The starting design is a 72-residue minibinder against a DUF86 domain-containing protein from a Dehalococcoidia bacterium. Its first helix lies along a largely hydrophobic stretch of the target, while its second and third helices meet charged residues on either side.

Target sequence: MYNNQRDWRLRLSDIRDSAEKVLRYVQGMDFDTFSQDQRTIDAVIRNFEIIGEAARHVPDEFKSAHSHISWRETTRMRNRLIHGYFGVNVAIVWDTIVNDLPPLLSSIRELVESHPYTTDHN

Starting binder: SSSSSSNRLILLILLIILLMSLLRAIANGEDLSEFEEELKEAVEKSKDHPRLYEVAKRYLERAERVMAEQSQ

The predicted pose of the binder on its target:
């Protein structure tokens, strides 16, 4: 017997883990170093895609447990996430890593801690 | 209450999706008009969550700056 449903709490953990990877990959760099390091840029972009993909699944999995919430915005944004990057704006990627990702990661960690996944009764 | 905690989760997920989508749209030179509208709504919805509010405002300002540059 397989259960193909995923718990939205595990998706939050996946987002946390990928965001932590991004911060580790750029640790100790400045913008000039980052902008010349194509391997690190590619790894960051891949983890942004993983974060987006995991986030895209949360509405459906959370909706199964909490049926009263509107998800219109996530459907439209999900469709945008299925296209790849045709180019890279390295300055905006860097700004996102430095200024946006840390506060989002803090918020994710708080949610993971306040909604612990337990299997005690499985 | 528990409804407020659920709202914070939803807002966070929407902001993550918006951020990842906005980054791709900017990198690809896409029209940001729909993002601006959704970001304005996210700012309003997040005003009771200071950290998320600051994030939403920052994304809106970034989108508006890029749109201004695109129209020059």

All structures here, and every verdict on binding, come from computation rather than measurement. Each variant mutates the baseline, meaning the best binder so far.

What happens with Arg24→His and Phe35→Val together? Binder Arg24 hydrogen-bonds to the target backbone at Arg80 and His83, and binder Phe35 rests against target Met77 and Arg80.

Prediction: The variant ranks far worse. His24 touches target Arg80 and Tyr85 without those hydrogen bonds, and Val35 only grazes target Glu73. Both shorter side chains may lack reach, but their effects cannot be separated.

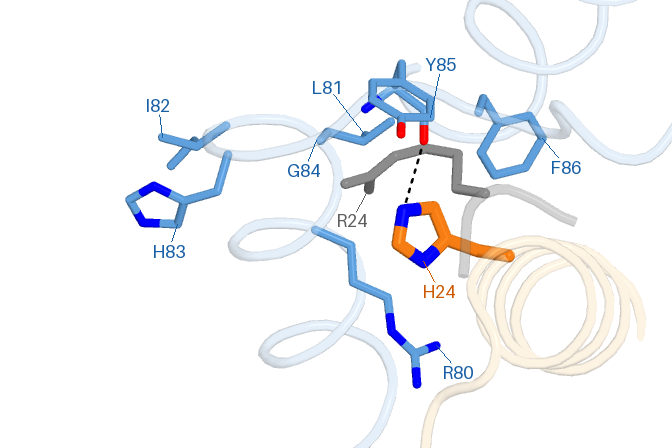
Arg24→His beside target residues Arg80 to Phe86, with the old side chain gray, the new one orange and the target's residues blue. Only one of the repeated predictions is pictured each time, with dashes for its possible hydrogen bonds; a bond that most other predictions lack is treated as absent in the text.

What about Phe35→Leu alone, replacing the second-helix ring that meets target Met77 and Arg80?

Prediction: Computed affinity falls sharply, and the binder cannot be placed reliably. Leucine is also hydrophobic, so the ring's size or flat shape probably matters.

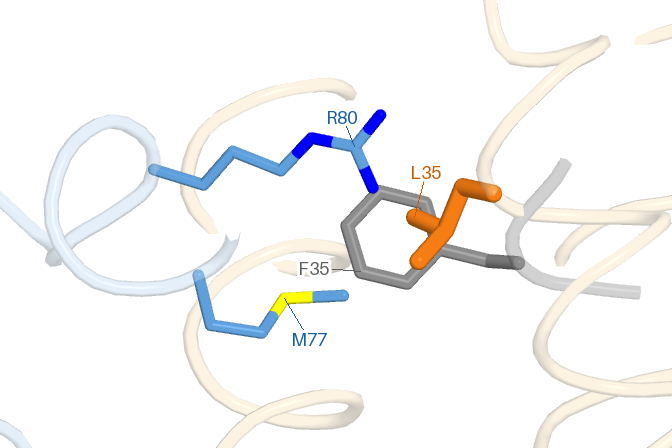
Phe35→Leu with target Met77 and Arg80.

How does Leu52→Thr fare, at a third-helix position that only brushes target Ser107?

Prediction: It is computed to be unfavorable. Thr52 has no consistent target contact, and distant binder Asn28 loses its hold on target Gly84 and Phe86. The local contacts do not explain this.

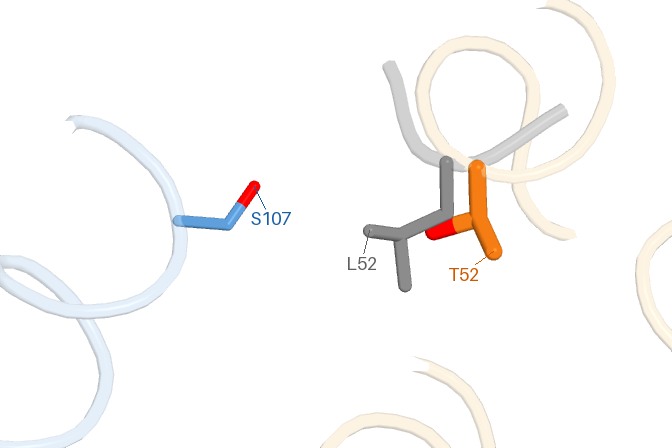
Leu52→Thr with target Ser107.

What does Ile17→Lys do in the first helix, where isoleucine sits against target Ala55, Met77 and Leu81?

Prediction: Modelled binding weakens. Lys17 touches target Ala55 and Arg56 and lies near target Lys63. It probably sacrifices hydrophobic contact while bringing positive charges together.

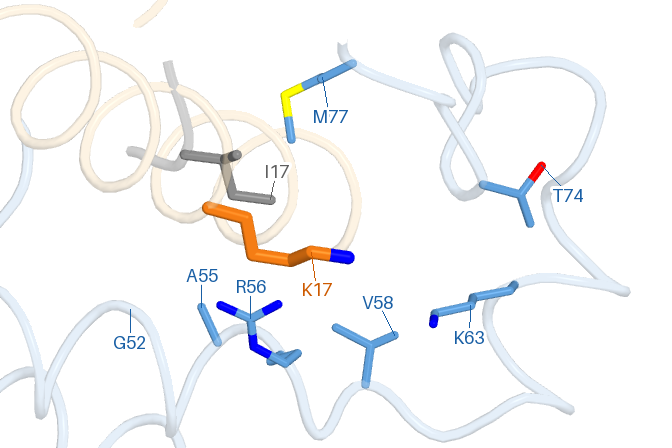
Ile17→Lys with target Ala55, Arg56, Lys63 and Met77.

How about Arg62→Gln? This third-helix arginine forms salt bridges with target Asp95 and Asp100 and hydrogen-bonds to target Thr96.

Prediction: The variant ranks far worse and yields no trustworthy bound arrangement. Losing the charge pairing may contribute, but the cause remains uncertain.

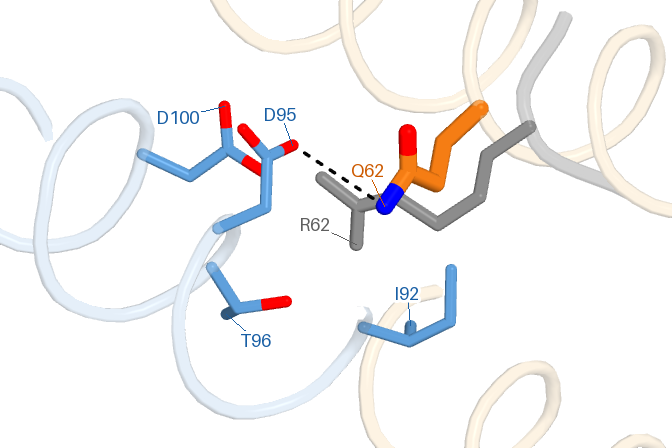
Arg62→Gln with target Ile92, Asp95, Thr96 and Asp100.

What comes of pairing Ser21→Asp with Arg51→Lys? Binder Ser21 skims target Met77, Arg80 and Leu81, while binder Arg51 touches target Pro103 and Ser106 and pairs with target Glu110.

Prediction: Together they are expected to weaken binding greatly. Asp21 forms a salt bridge with target Arg56, and Lys51 keeps the Glu110 bridge, but binder Arg24 and Asn28 lose contacts with the target's His83–Tyr85 loop. That loss may be the cost, though neither mutation can be singled out.

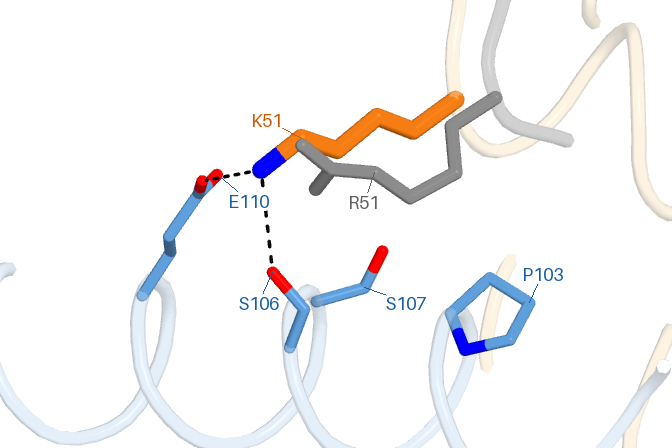
Arg51→Lys with target Pro103, Ser106, Ser107 and Glu110.

What about Arg8→Ser with Glu38→Thr? Binder Arg8 pairs with target Glu110 and touches target Leu111; binder Glu38 pairs with target Arg76 and touches target Met77.

Prediction: Computed affinity decreases. Ser8 makes no lasting contact, and Thr38 retains only target Met77. Lost packing or lost charge pairing could be responsible.

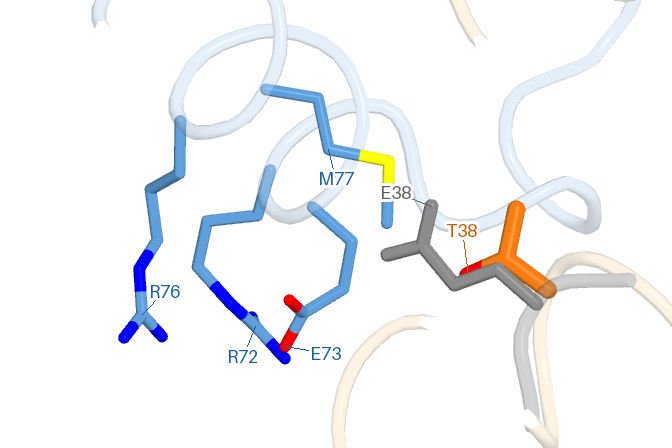
Glu38→Thr with target Arg72, Glu73, Arg76 and Met77.

How do Ser21→Lys and Leu23→Phe fare? The serine lightly contacts target Met77, Arg80 and Leu81, and the leucine nestles against target Phe48, Ile92 and Thr96.

Prediction: The pair is computed to be very unfavorable, with no dependable placement of the binder. A lysine near target arginines and an oversized ring are both plausible causes.

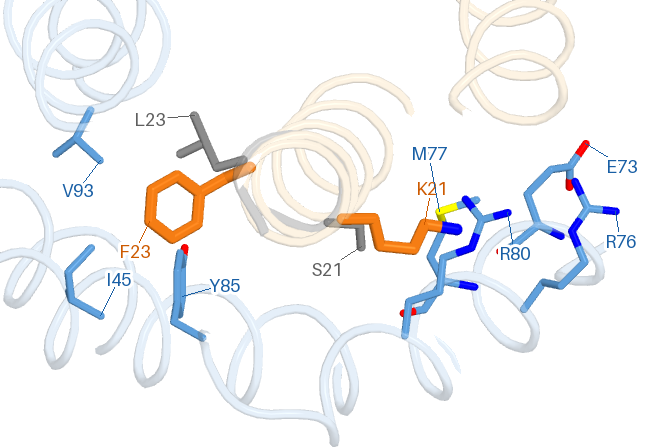
Leu23→Phe and Ser21→Lys laid onto the earlier design's pose, with target residues including Arg76, Met77, Arg80 and Tyr85.

What does Met20→Phe do where the binder's first helix meets target Phe48, Ile51 and Gly52?

Prediction: It ranks worse. Phe20 keeps target Phe48 and Ile51 but loses Gly52, and binder Arg24 and Asn28 shed some loop contacts. Flexible methionine may fit this surface better than a rigid ring.

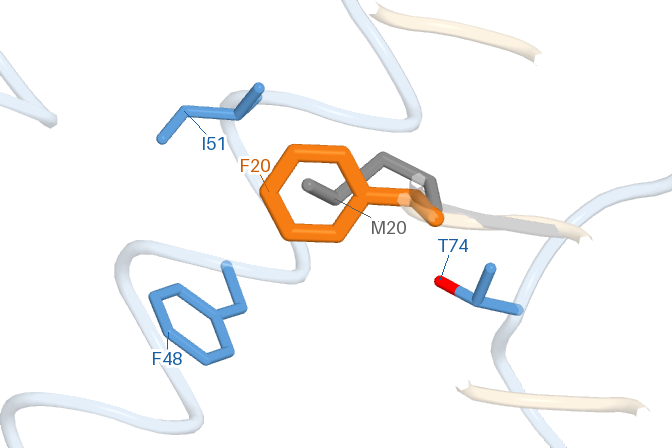
Met20→Phe with target Phe48, Ile51 and Thr74, the old binder laid onto the new pose.

What follows from Asn28→Met plus Phe35→Ile? Binder Asn28 hydrogen-bonds to the target backbone at Gly84 and Phe86, and binder Phe35 leans on target Met77 and Arg80.

Prediction: Modelled affinity drops steeply. The binder shifts, and neither new residue holds a consistent contact. Methionine's side chain cannot reproduce those hydrogen bonds, and losing the ring was already costly alone, so both mutations may contribute.

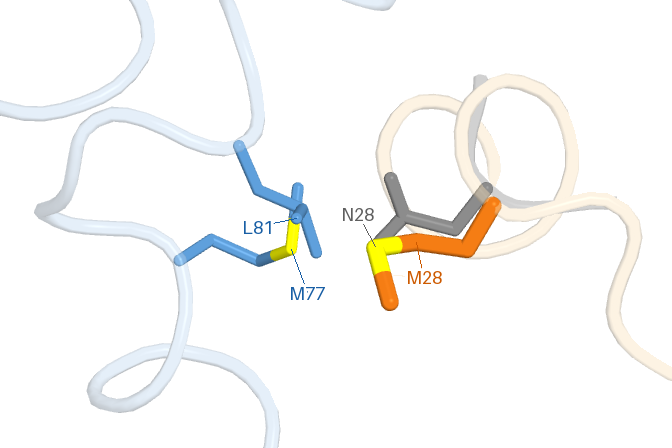
Asn28→Met with target Met77 and Leu81, the old binder laid onto the new pose.

And Leu19→Val with Arg62→Asn? Both original residues contact target Thr96, and the arginine also bridges to target Asp95 and Asp100.

Prediction: Computed binding is about unchanged, and the starting design remains the baseline. Val19 and Asn62 make only glancing contact, but binder Tyr59 gains a hydrogen bond to target Thr96, and binder Ile26 reaches target Asn89. These gains may compensate, and the arginine's salt bridges appear dispensable in this combination.

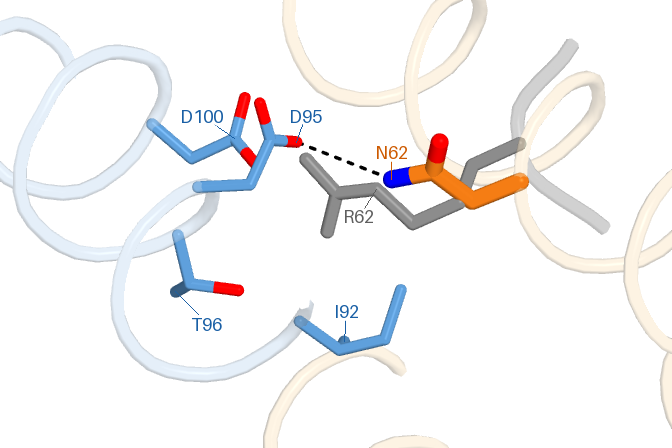
Arg62→Asn with target Ile92, Asp95, Thr96 and Asp100.

What happens with Leu23→Ile and Glu34→Ile? The leucine contacts target Phe48, Ile92 and Thr96, while the second-helix glutamate pairs with target Arg80.

Prediction: The variant ranks far worse, and its position on the target is uncertain. Isoleucine branches closer to the backbone than leucine and cannot replace glutamate's charge; either difference could matter.

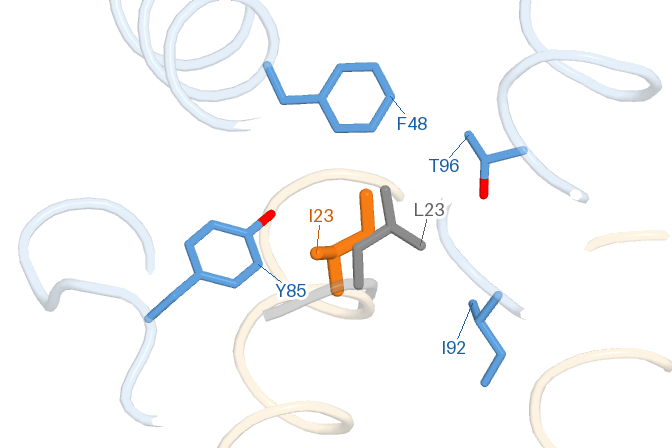
Leu23→Ile laid onto the earlier design's pose, with target Phe48, Tyr85, Ile92 and Thr96.

How does Leu12→Ala affect the binder's first helix where it meets target Ser107, Ile108 and Leu111?

Prediction: It is expected to weaken binding. Ala12 scarcely reaches target Leu111, suggesting that a methyl group is too small to cover this patch.

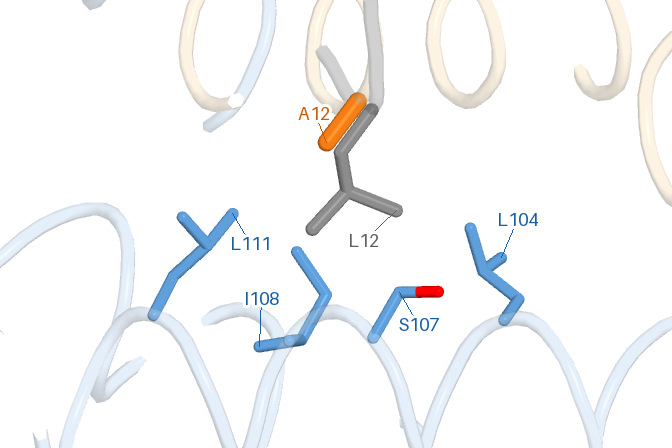
Leu12→Ala with target Leu104, Ser107, Ile108 and Leu111.

What about Arg8→Phe with Ser21→Asp? The arginine contacts target Glu110 and Leu111, and the serine grazes target Met77, Arg80 and Leu81.

Prediction: Computed affinity increases, and both mutations enter the baseline. Phe8 lies against target Ser107 and Leu111, while Asp21 forms salt bridges with target Arg56 and Arg80. Hydrophobic packing and charge matching may both help. Asp21 also appeared beside Lys51 in a variant that ranked far worse, so it guarantees no gain.

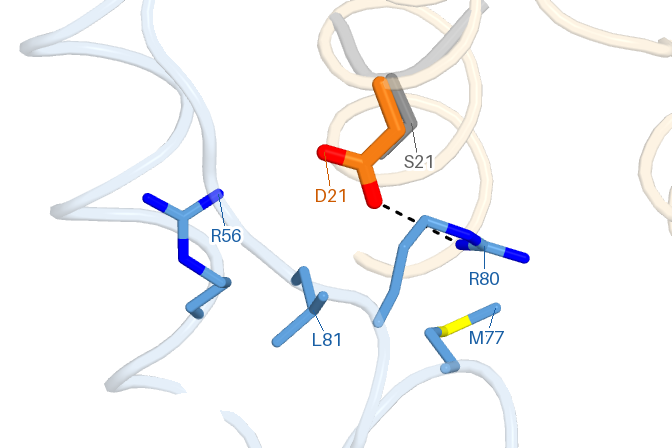
Ser21→Asp with target Arg56, Met77, Arg80 and Leu81.

What does Leu11→Glu do at a first-helix position with no regular target contact?

Prediction: It ranks better and joins the baseline. Glu11 forms a salt bridge with target Arg72, likely turning an unused position into a partner for the target's basic flank.

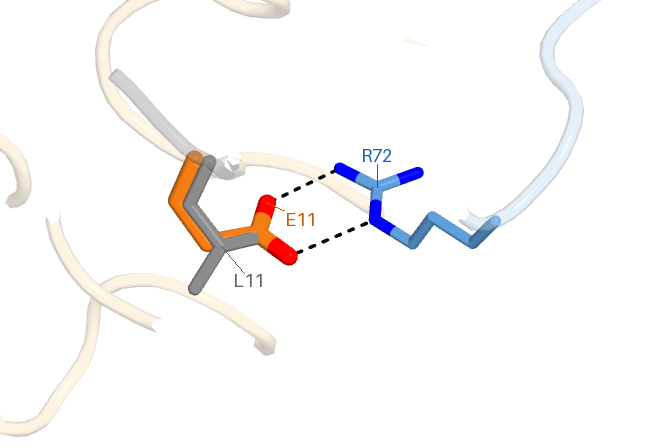
Leu11→Glu with target Arg72.

How do Ile10→Glu and Arg51→Asp fare? In this baseline, binder Ile10 touches target Trp71, while binder Arg51 touches target Pro103 and pairs with target Glu110.

Prediction: They are computed to be strongly unfavorable. The binder shifts, Glu10 meets target Phe62, and Asp51 keeps only target Pro103. Binder Glu11 also loses its salt bridge. Placing one acid on an aromatic patch and another near a target glutamate could explain the drop.

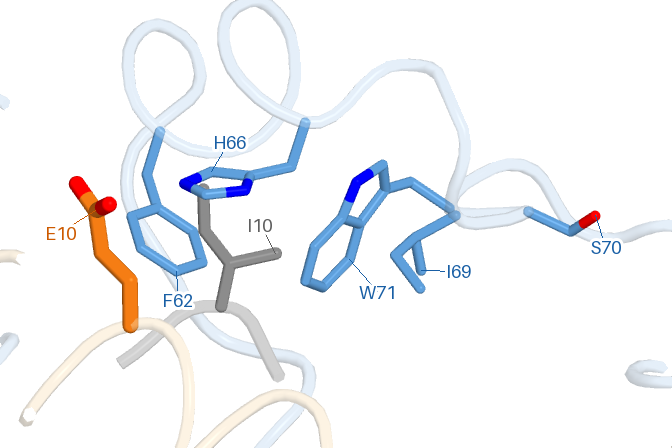
Ile10→Glu with target Phe62, His66, Ile69, Ser70 and Trp71.

What does Glu38→Asp do, given that this second-helix glutamate lies along target Arg76 and forms a salt bridge with it?

Prediction: Modelled binding weakens greatly. Asp38 only brushes target Thr74 and Arg76, and binder Glu11 parts from target Arg72. The charge is unchanged, so shorter reach is the likely problem.

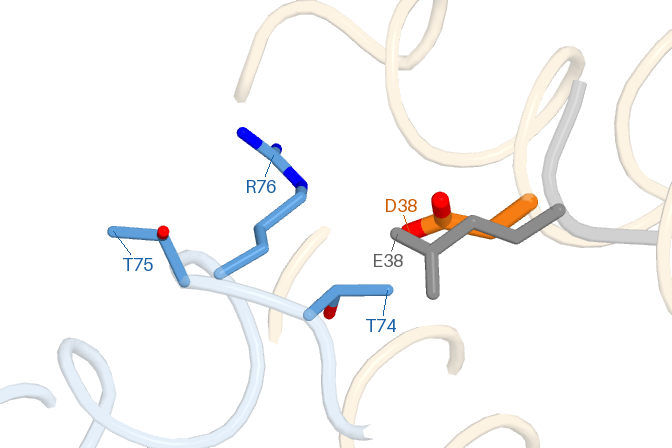
Glu38→Asp with target Thr74, Thr75 and Arg76.

The best design overall carries Arg8→Phe, Leu11→Glu and Ser21→Asp. It ranks far better than the start, and its interface is predicted with confidence.

Final binder: SSSSSSNFLIELILLIILLMDLLRAIANGEDLSEFEEELKEAVEKSKDHPRLYEVAKRYLERAERVMAEQSQ

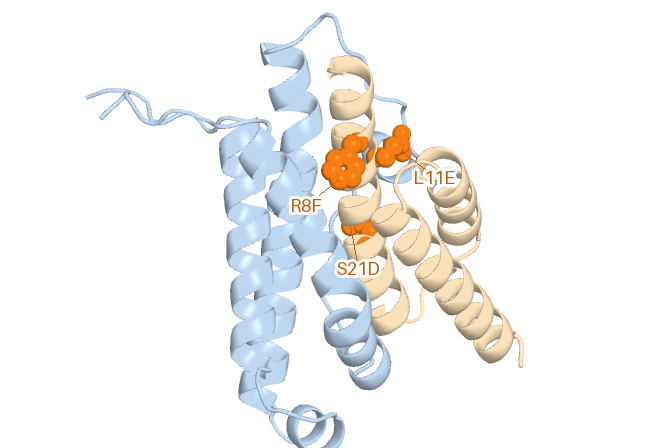
The final complex, with the target pale blue, the binder pale orange and side chains that differ from the start as orange spheres.

The predictions favor a hydrophobic first helix, with binder Phe8, Leu9, Ile10, Leu12, Ile13, Ile17, Met20 and Leu23 covering the target from Leu111 and Trp71 to Phe48. At that helix's end, they favor Arg24 and Asn28, which hydrogen-bond to the backbone of the target's His83–Phe86 loop. Binder position 35 appears to prefer its aromatic ring.

Around this core, the predictions favor matched charges with enough reach: binder Glu11, Asp21 and Glu38 facing target Arg72, Arg56 and Arg76, and binder Arg51 facing target Glu110. Binder Arg62 suits target Asp95 and Asp100, though one combination managed without it. They argue against adding charge at hydrophobic binder position 17, and perhaps 10, against shortening Leu12 or Glu38, and against replacing flexible Met20 with a phenyl ring.